# Shaping a minibinder against HypC

The target was HypC, a [NiFe] hydrogenase maturation protein from Thermococcus: MALMLAGRVVEVRDGKAIVDVDGQLREAKLDFVRNVKPGDYVKIYYGIVLEKVTREEAEETLARCSYHRSSKLELTFTVSNLKF

The starting design was a 70-residue minibinder of three helices: SGEEKLERFKKELRRKLKEALGKAKSEAERLDFIEIAKALLRPIERSVKNGEDIDDKLRIIHEVMEEMVA

A model of the two together, with the target as the first chain:
Amino acid sequence: MALMLAGRVVEVRDGKAIVDVDGQLREAKLDFVRNVKPGDYVKIYYGIVLEKVTREEAEETLARCSYHRSSKLELTFTVSNLKF
Amino acid sequence: SGEEKLERFKKELRRKLKEALGKAKSEAERLDFIEIAKALLRPIERSVKNGEDIDDKLRIIHEVMEEMVA
């Protein structure tokens, strides 16, 4: 099951965004990032908007969620190559 | 300074990420934890570069990191 969601912001009010995630509306807090407006695309984790992204990146995030559930073999390289 | 806070945050983030990866139930969850960690780090790095205060962001990130390992 995917942990991160992505979608398009439909409405902003009271420190929260209403986000269209693949056709379903989800609420997420705007405590972490600022200047989020309707029409922006965002990534969400734990009910919190983590960053604004491009439409293409949001679509990739949603596709990766579906891809992650069905294909695990090609994903093992990433951890050993992480740099912070 | 912001640079010192960033370095302390990076160390904590790596530790929490390693813990989350050890508890992850699938490769998909491991990849998601990696992406979450990147998404937490990028805005902090940007804020430090821009000279912006990051205390409020760090407070929220600590909540997210605790959820990652919960």
């Amino acid at each position: 099951m995917a942990l991160m969601l992505a979608g398009r912001v439909v409405e902003v009010r009271d420190g929260k965004a209403i986000v269209d995630v693949d056709g379903q509306l989800r609420e997420a807090k705007l405590d972490f990032v600022r200047n989020v407006k309707p029409g922006d695309y965002v990534k969400i984790y734990y009910g919190i908007v983590l960053e604004k992204v491009t439409r293409e990146e949001a679509e990739e995030t949603l596709a990766r969620c579906s891809y992650h559930r069905s294909s695990k073999l090609e994903l093992t390289f990433t951890v050993s190559n992480l740099k912070f | 300074s912001g640079e010192e806070k960033l370095e302390r945050f990076k160390k904590e983030l790596r530790r929490k990420l390693k813990e989350a990866l050890g508890k992850a139930k699938s490769e998909a969850e491991r990849l998601d934890f990696i992406e979450i960690a990147k998404a937490l780090l990028r805005p902090i790095e940007r804020s430090v570069k821009n000279g912006e205060d990051i205390d409020d962001k760090l407070r929220i990130i600590h909540e997210v990191m605790e959820e990652m390992v919960a």

Binder helices 2 and 3 lay across a largely hydrophobic site formed by target Phe32, Tyr45, Ile48 and Leu50, with Leu3 and Met4 alongside. Helix 1 met the target's C-terminal tail around Phe84. Every structure and outcome here was computed, not measured. Each mutant was compared with the parent sequence, meaning the best design up to that point.

## The surface around target Tyr45

We begin with glutamate 35 to aspartate and isoleucine 36 to valine. Binder Glu35 had only grazed target Met4, Lys43 and Arg64, while Ile36 rested on Met4 and Tyr45. Predicted binding was about the same. Asp35 formed salt bridges with target Lys43 and Arg64, and Val36 kept the existing packing, but the new charge pairing brought no evident benefit here.

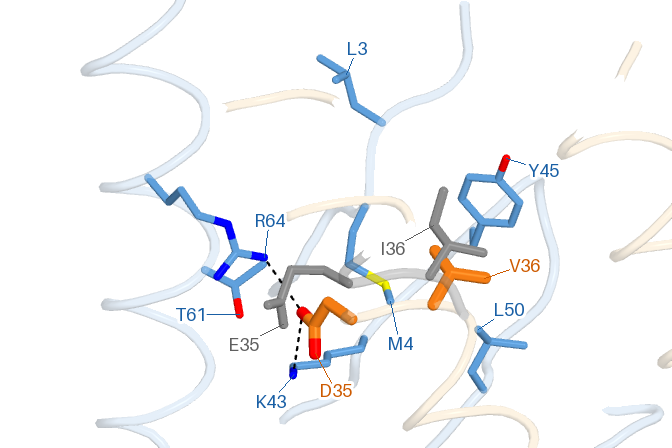
Glutamate 35 to aspartate and isoleucine 36 to valine, old side chains gray and new ones orange, with target residues including Lys43, Tyr45 and Arg64 in blue. These views use one predicted model apiece and draw its polar contacts as dashes; a bond that most other predictions lack is treated as absent in the text.

Next, isoleucine 36 to valine came with glutamate 27 to proline and valine 64 to isoleucine. Binder Glu27 had brushed target Leu75, and Val64 lay on Tyr45. This mutant matched the parent sequence in silico. Pro27 stayed peripheral, Val36 added target Leu50, and Ile64 reached target Ile48 as binder Ile60 let go of it, suggesting that packing was merely redistributed.

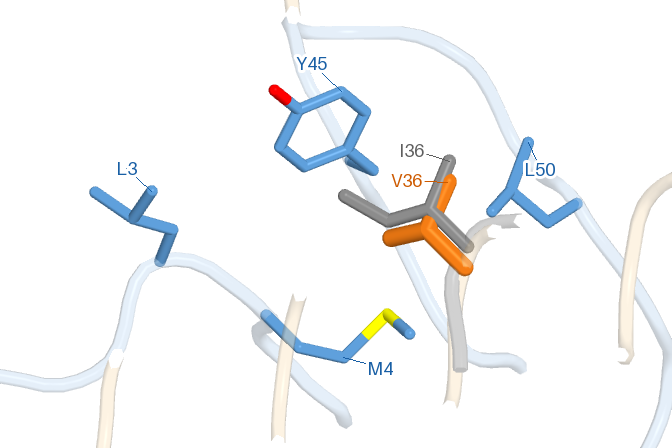
Isoleucine 36 to valine, among target Leu3, Met4, Tyr45 and Leu50.

Another mutant combined alanine 28 to tyrosine, isoleucine 36 to tryptophan and methionine 68 to glutamine. Binder Ala28 had skimmed target His68, while the other two shared Tyr45. It was a poorer predicted binder. The pose shifted, Tyr28 met target His68, and Trp36 and Gln68 hydrogen-bonded to Tyr45 and Tyr46, respectively. Those bonds may not have repaid the disturbed hydrophobic fit.

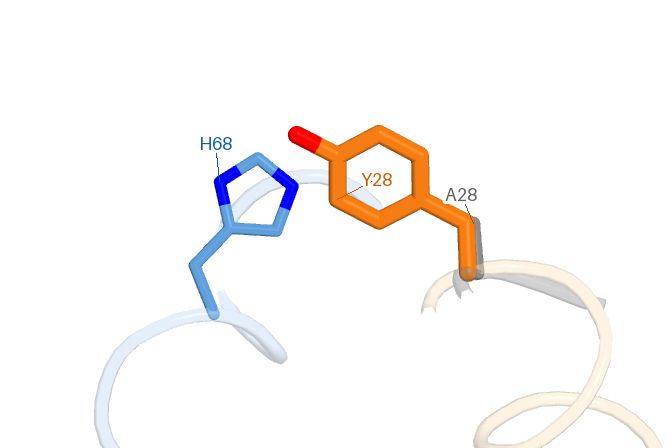
Alanine 28 to tyrosine beside target His68, with the old binder overlaid on the new pose.

Arginine 42 to lysine and methionine 68 to phenylalanine changed the binder's salt-bridge partner for target Glu51 and one of its contacts with Tyr45. The pair underperformed in silico. Both interactions survived, so the contacts did not explain the loss.

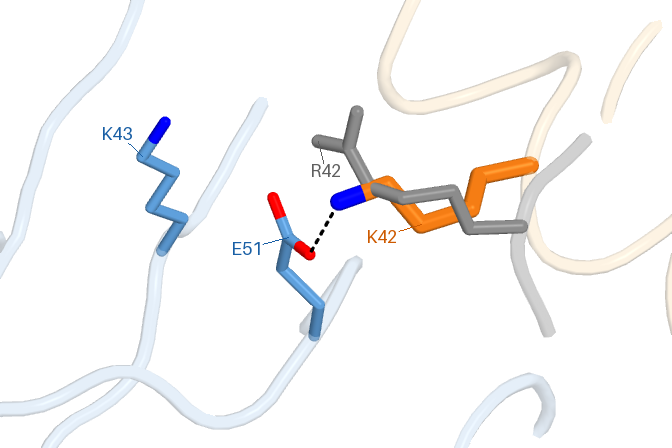
Arginine 42 to lysine, near target Lys43 and Glu51.

Then came isoleucine 36 to phenylalanine with valine 64 to isoleucine, both at positions touching target Tyr45. The mutant was predicted to bind more weakly, and it could not be placed reliably. Since Ile64 had been tolerated earlier, crowding by the ring at 36 seemed the likelier cause.

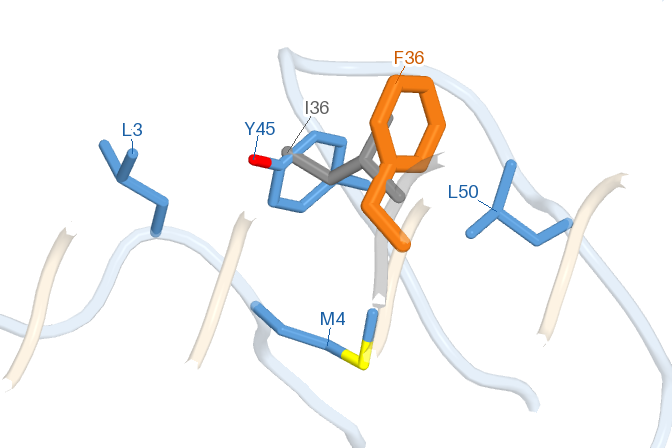
Isoleucine 36 to phenylalanine, with target Met4, Tyr45 and Leu50.

Leucine 31 to isoleucine accompanied glutamate 67 to arginine. Binder Leu31 had lightly touched target Leu75 and Thr78, and Glu67 lay against Tyr45 and Tyr46. The prediction hardly moved. Ile31 leaned on target Arg64 and Ser71, while Arg67 hydrogen-bonded to Tyr46, a neutral partner that could plausibly accommodate either charge.

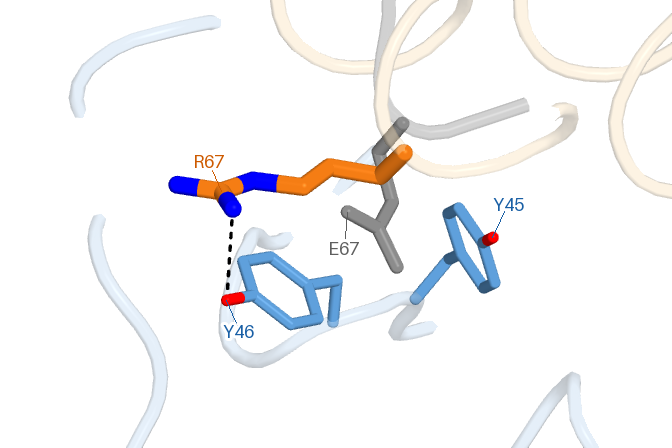
Glutamate 67 to arginine, beside target Tyr45 and Tyr46.

The next mutant carried isoleucine 36 to tyrosine, proline 43 to methionine and methionine 68 to valine. Binder Pro43 had sat on target Phe32, the others on Tyr45. It was a far poorer predicted binder, with no dependable placement. All three aromatic replacements at 36 had now appeared in losing mutants, suggesting limited room, although none was tested alone.

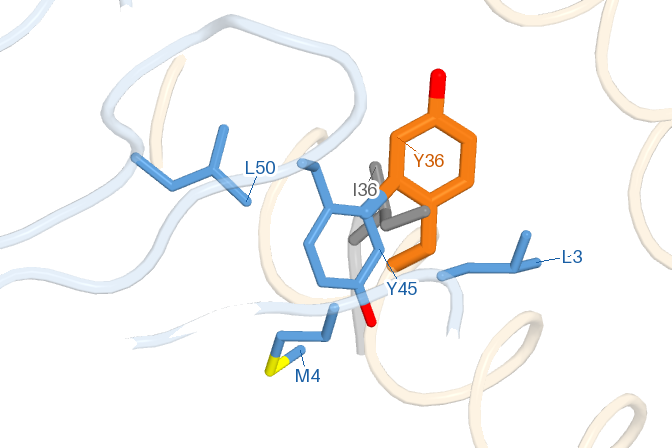
Isoleucine 36 to tyrosine, with target Met4, Tyr45 and Leu50.

## The rim and the patch around target Phe32

Arginine 14 to valine changed a binder residue with no lasting contact, and glutamate 35 to asparagine changed one loosely adjoining target Lys43 and Arg64. Together they left predicted binding essentially unchanged. Val14 found target Phe84, while the uncharged Asn35 stayed marginal. Extra packing on the tail apparently counted for little.

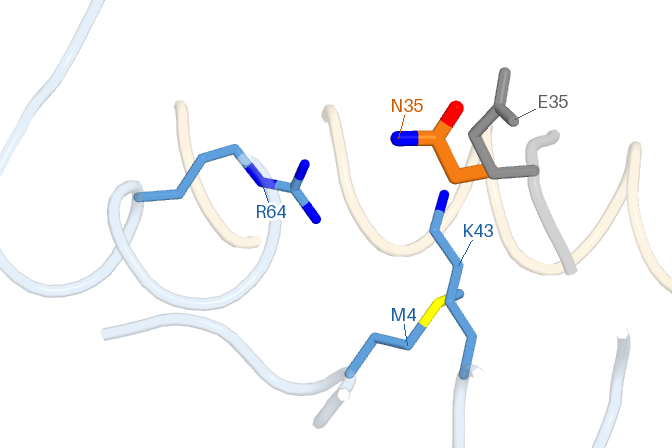
Glutamate 35 to asparagine, near target Met4, Lys43 and Arg64.

Alanine 28 to histidine, proline 43 to leucine and glutamate 52 to aspartate followed. Binder Ala28 had been near target His68, Pro43 on Phe32, and Glu52 in a loop without a steady partner. The mutant ran level with the parent sequence in silico. His28 touched target Ala2 and hydrogen-bonded to the Arg64 backbone, and Leu43 retained Phe32. Binder Ile60 lost target Ile48, perhaps offsetting the gains.

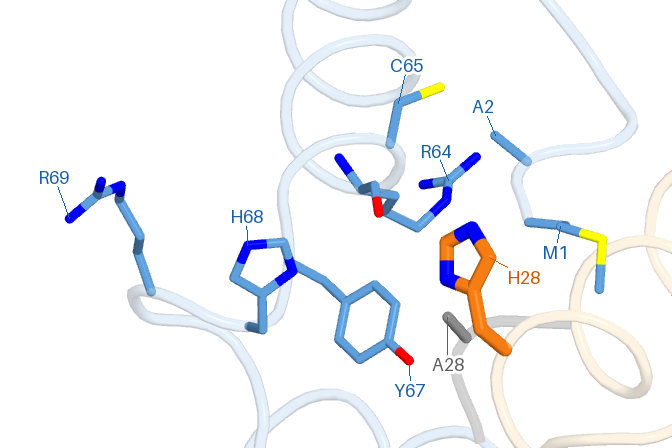
Alanine 28 to histidine, with target Ala2, Arg64 and His68.

Leucine 13 to arginine, isoleucine 60 to valine and isoleucine 61 to lysine altered three hydrophobic binder residues. Leu13 had touched target Phe84, and both isoleucines met Phe32. Binding was predicted to be weaker. In a shifted pose, Arg13 lost the tail, although Val60 and Lys61 kept their partners. Charges at formerly nonpolar positions may have unsettled the helical bundle.

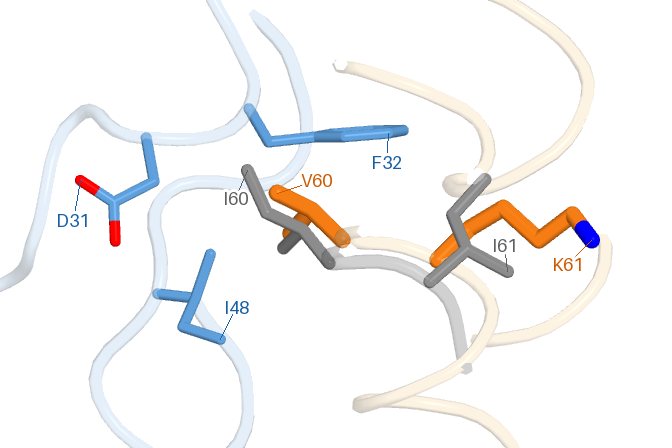
Isoleucine 60 to valine and isoleucine 61 to lysine, by target Asp31, Phe32 and Ile48.

Alanine 28 to histidine returned with alanine 39 to tryptophan and valine 64 to tryptophan. Binder Ala39 had fitted against target Leu50, and Val64 against Tyr45. This mutant underperformed badly in silico and yielded no trustworthy complex. His28 had been tolerated before, so one or both tryptophans were probably too large.

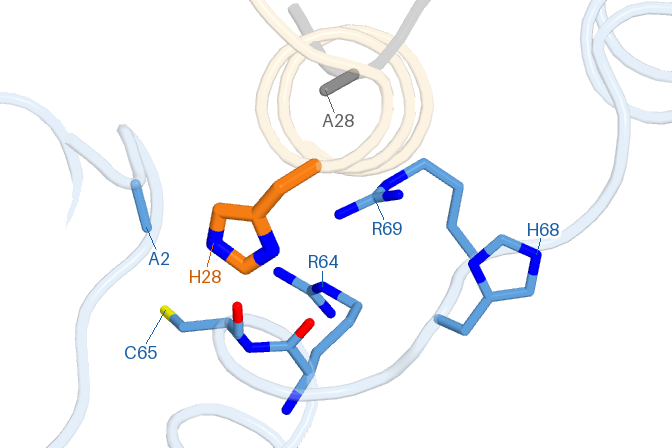
Alanine 28 to histidine, near target Arg64, Cys65 and His68.

Leucine 40 to phenylalanine was paired with arginine 42 to histidine. Binder Leu40 had spanned target Phe32 and Leu50, while Arg42 bridged to Glu51. The result was a poorer predicted binder. Phe40 retained only Leu50, and the shorter, mostly neutral histidine scarcely reached Glu51. Either loss could have mattered.

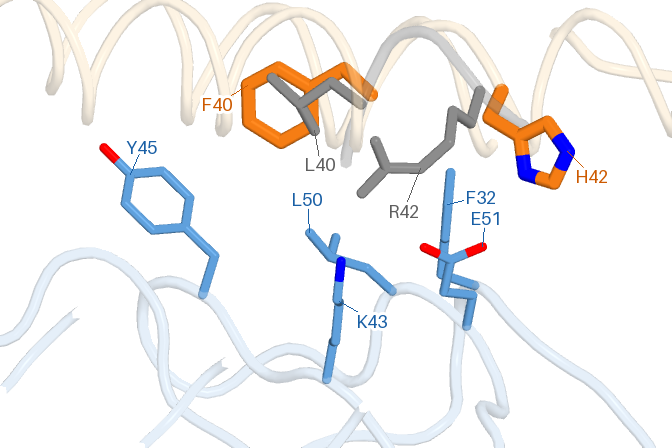
Leucine 40 to phenylalanine and arginine 42 to histidine, with target Phe32, Leu50 and Glu51.

Next were leucine 31 to lysine, alanine 37 to glycine and glutamate 67 to lysine. The old residues had, respectively, grazed target Leu75 and Thr78, touched Phe84, and lain across Tyr45 and Tyr46. Computed binding stayed much the same. Lys31 sat against the similarly charged target Arg64, Gly37 lost its contact, and Lys67 kept only Tyr46, so these positions seemed forgiving.

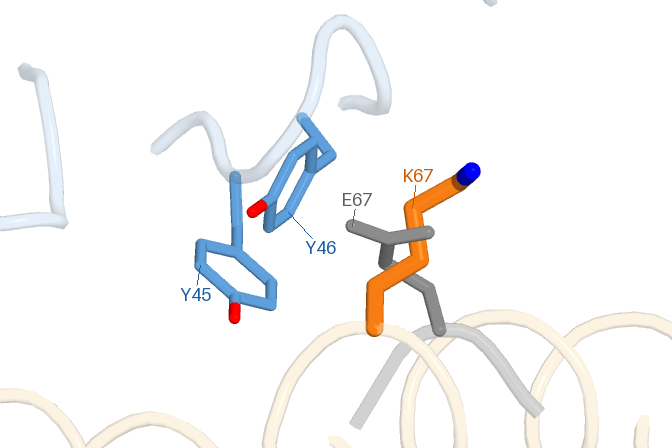
Glutamate 67 to lysine, beside target Tyr45 and Tyr46.

## Along binder helix 2

Glutamate 29 to aspartate, leucine 31 to proline and isoleucine 34 to valine all fell early in helix 2. Binder Glu29 had contacted target Leu3, Leu31 had skirted Leu75, and Ile34 had met Leu82. The mutant was predicted to bind far more weakly, and its position was uncertain. Position 31 had accepted isoleucine and lysine, but proline lacks a backbone amide hydrogen and may have broken the helix. The other mutations could also have contributed.

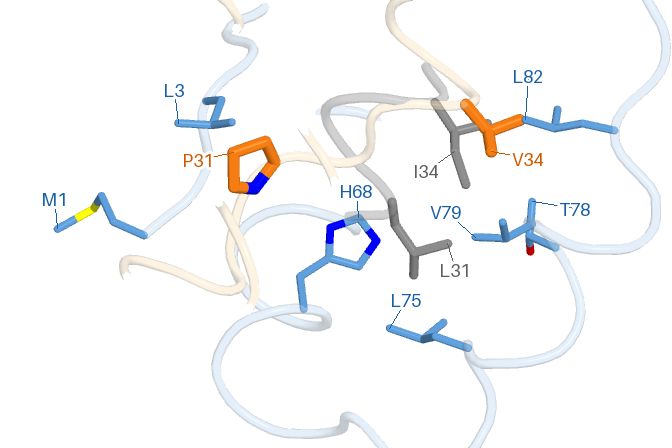
Leucine 31 to proline and isoleucine 34 to valine, overlaid on the parent's pose near target Leu75, Thr78 and Leu82.

Isoleucine 36 to valine then joined proline 43 to isoleucine and arginine 59 to alanine. Binder Ile36 had rested on target Met4 and Tyr45, and Pro43 on Phe32, while Arg59 had no regular partner. This mutant outperformed by a wide margin in silico and became the parent sequence. The pose shifted, Val36 added target Leu50, Ile43 held Phe32, and binder Lys57 no longer sat near the positive target Arg34.

Replacing a helical proline may have let the binder settle more favorably. Yet mutants containing Leu43 or Val36 had made no headway, so the gain might have depended on isoleucine's shape, on Ala59, or on the combination.

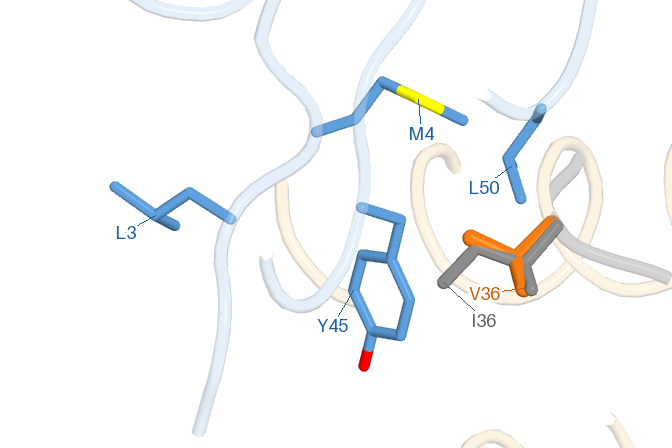
Isoleucine 36 to valine, with target Leu3, Met4, Tyr45 and Leu50.

On that background came aspartate 32 to serine and glutamate 35 to aspartate. In the parent, binder Asp32 touched target Met4, and Glu35 paired with Lys43. The mutant was predicted to bind more tightly, and both mutations were kept. Ser32 lay against target Leu3 and hydrogen-bonded to the Met4 backbone, while Asp35 bridged Lys43 and Arg64. Those same bridges had brought no evident gain earlier, so the serine or the altered pose may have made the difference.

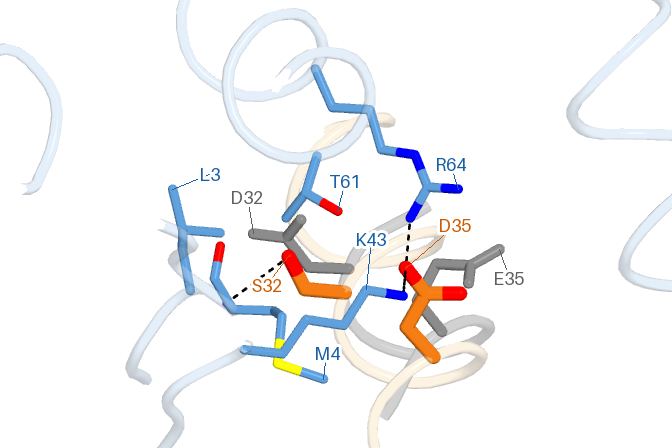
Aspartate 32 to serine and glutamate 35 to aspartate, with target Leu3, Met4, Lys43 and Arg64.

## Binder helix 3 and the interface edges

Lysine 57 to tyrosine came with glutamate 63 to proline. Binder Lys57 had leaned on target Phe32, and Glu63 had just reached Tyr46. This was a poorer predicted binder than the updated parent sequence. Both contacts persisted, which pointed tentatively to strain from proline within helix 3.

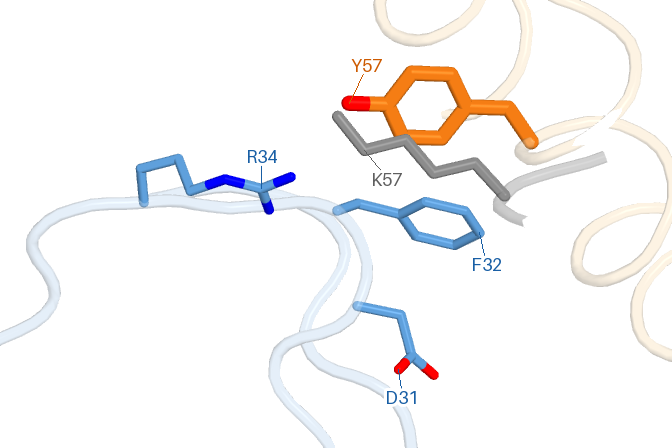
Lysine 57 to tyrosine, near target Asp31, Phe32 and Arg34.

Another mutant combined glutamate 29 to tryptophan, isoleucine 43 to methionine and glutamate 63 to phenylalanine. Binder Glu29 had touched target Leu3, Ile43 by now covered Phe32 and Leu50, and Glu63 grazed Tyr46. It underperformed heavily in silico. Trp29 spread over target Met1, Ala2 and Leu3, and Phe63 over Tyr46 and Ile48, but Met43 lost Leu50, and binder Glu67 and Met68 left Tyr45. Peripheral packing may have come at the expense of the central fit.

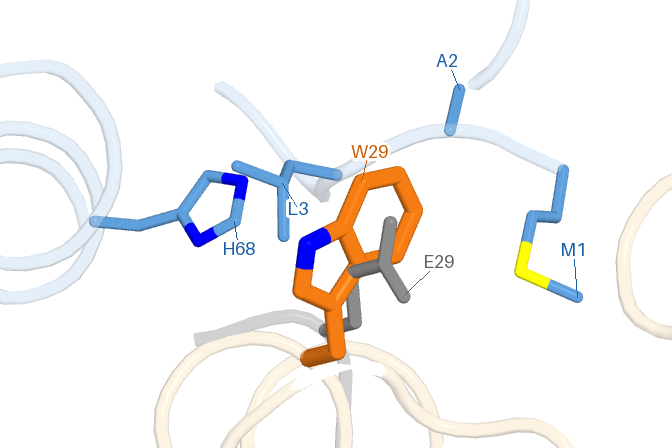
Glutamate 29 to tryptophan, beside target Met1, Ala2 and Leu3.

Lysine 38 to arginine accompanied aspartate 56 to arginine. Binder Lys38 had faintly touched target Leu82, and Asp56 had no stable contact. Predicted binding was comparable, and the parent sequence stayed. Arg38 only brushed target Thr78 and Arg56 remained unengaged, so both were probably too peripheral to matter.

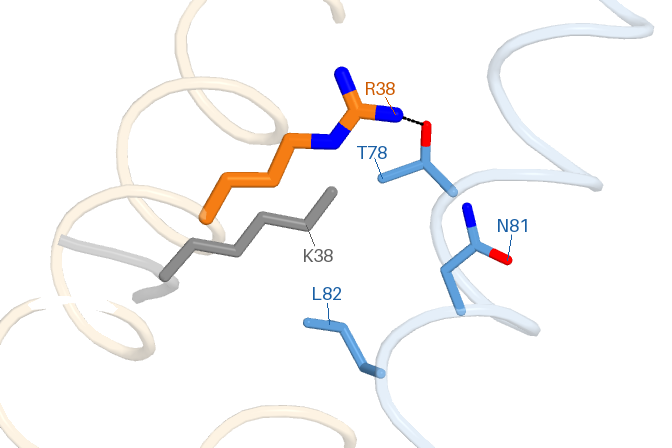
Lysine 38 to arginine, near target Thr78, Asn81 and Leu82.

## The whole interface

The best design overall was this sequence: SGEEKLERFKKELRRKLKEALGKAKSEAERLSFIDVAKALLRIIERSVKNGEDIDDKLAIIHEVMEEMVA

It carried aspartate 32 to serine, glutamate 35 to aspartate, isoleucine 36 to valine, proline 43 to isoleucine and arginine 59 to alanine. Its interface was modelled with confidence, and it was a far better predicted binder than the starting design.

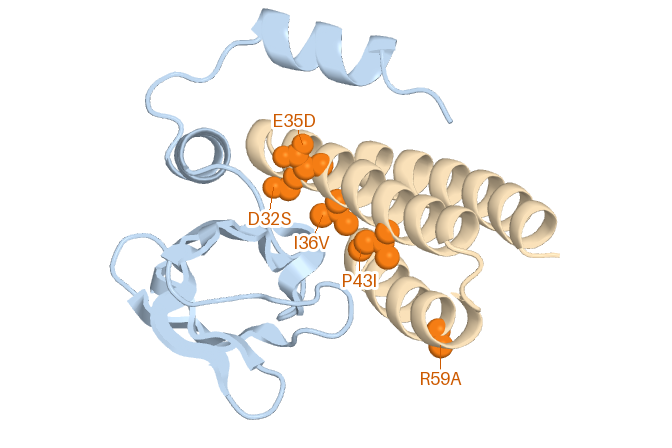
The whole final complex, with the target pale blue, the binder pale orange and the side chains that differ from the start as orange spheres.

So what did HypC want from a binder? The predictions favored compact aliphatic side chains at the center: binder Val36 on target Met4 and Tyr45, Ala39 on Leu50, and Ile43 across Phe32 and Leu50. From helix 3, binder Ile60 and Ile61 covered target Phe32, while Val64 and Met68 covered Tyr45. Around that center, they favored a small hydrogen-bonding residue at binder position 32 for the target's Met4 backbone, a short acid at 35 for Lys43 and Arg64, and arginine at 42 for Glu51.

Because mutations always came in groups, the cautions were inferences too. The predictions disfavored mutants with aromatic bulk at binder positions 36, 39, 40, 64 or 68, methionine at 43, positive charges at 13 and 61, or proline within the helices at 31 or 63. On the whole, they preferred a close fit of modest side chains to the extra contacts that large ones offered.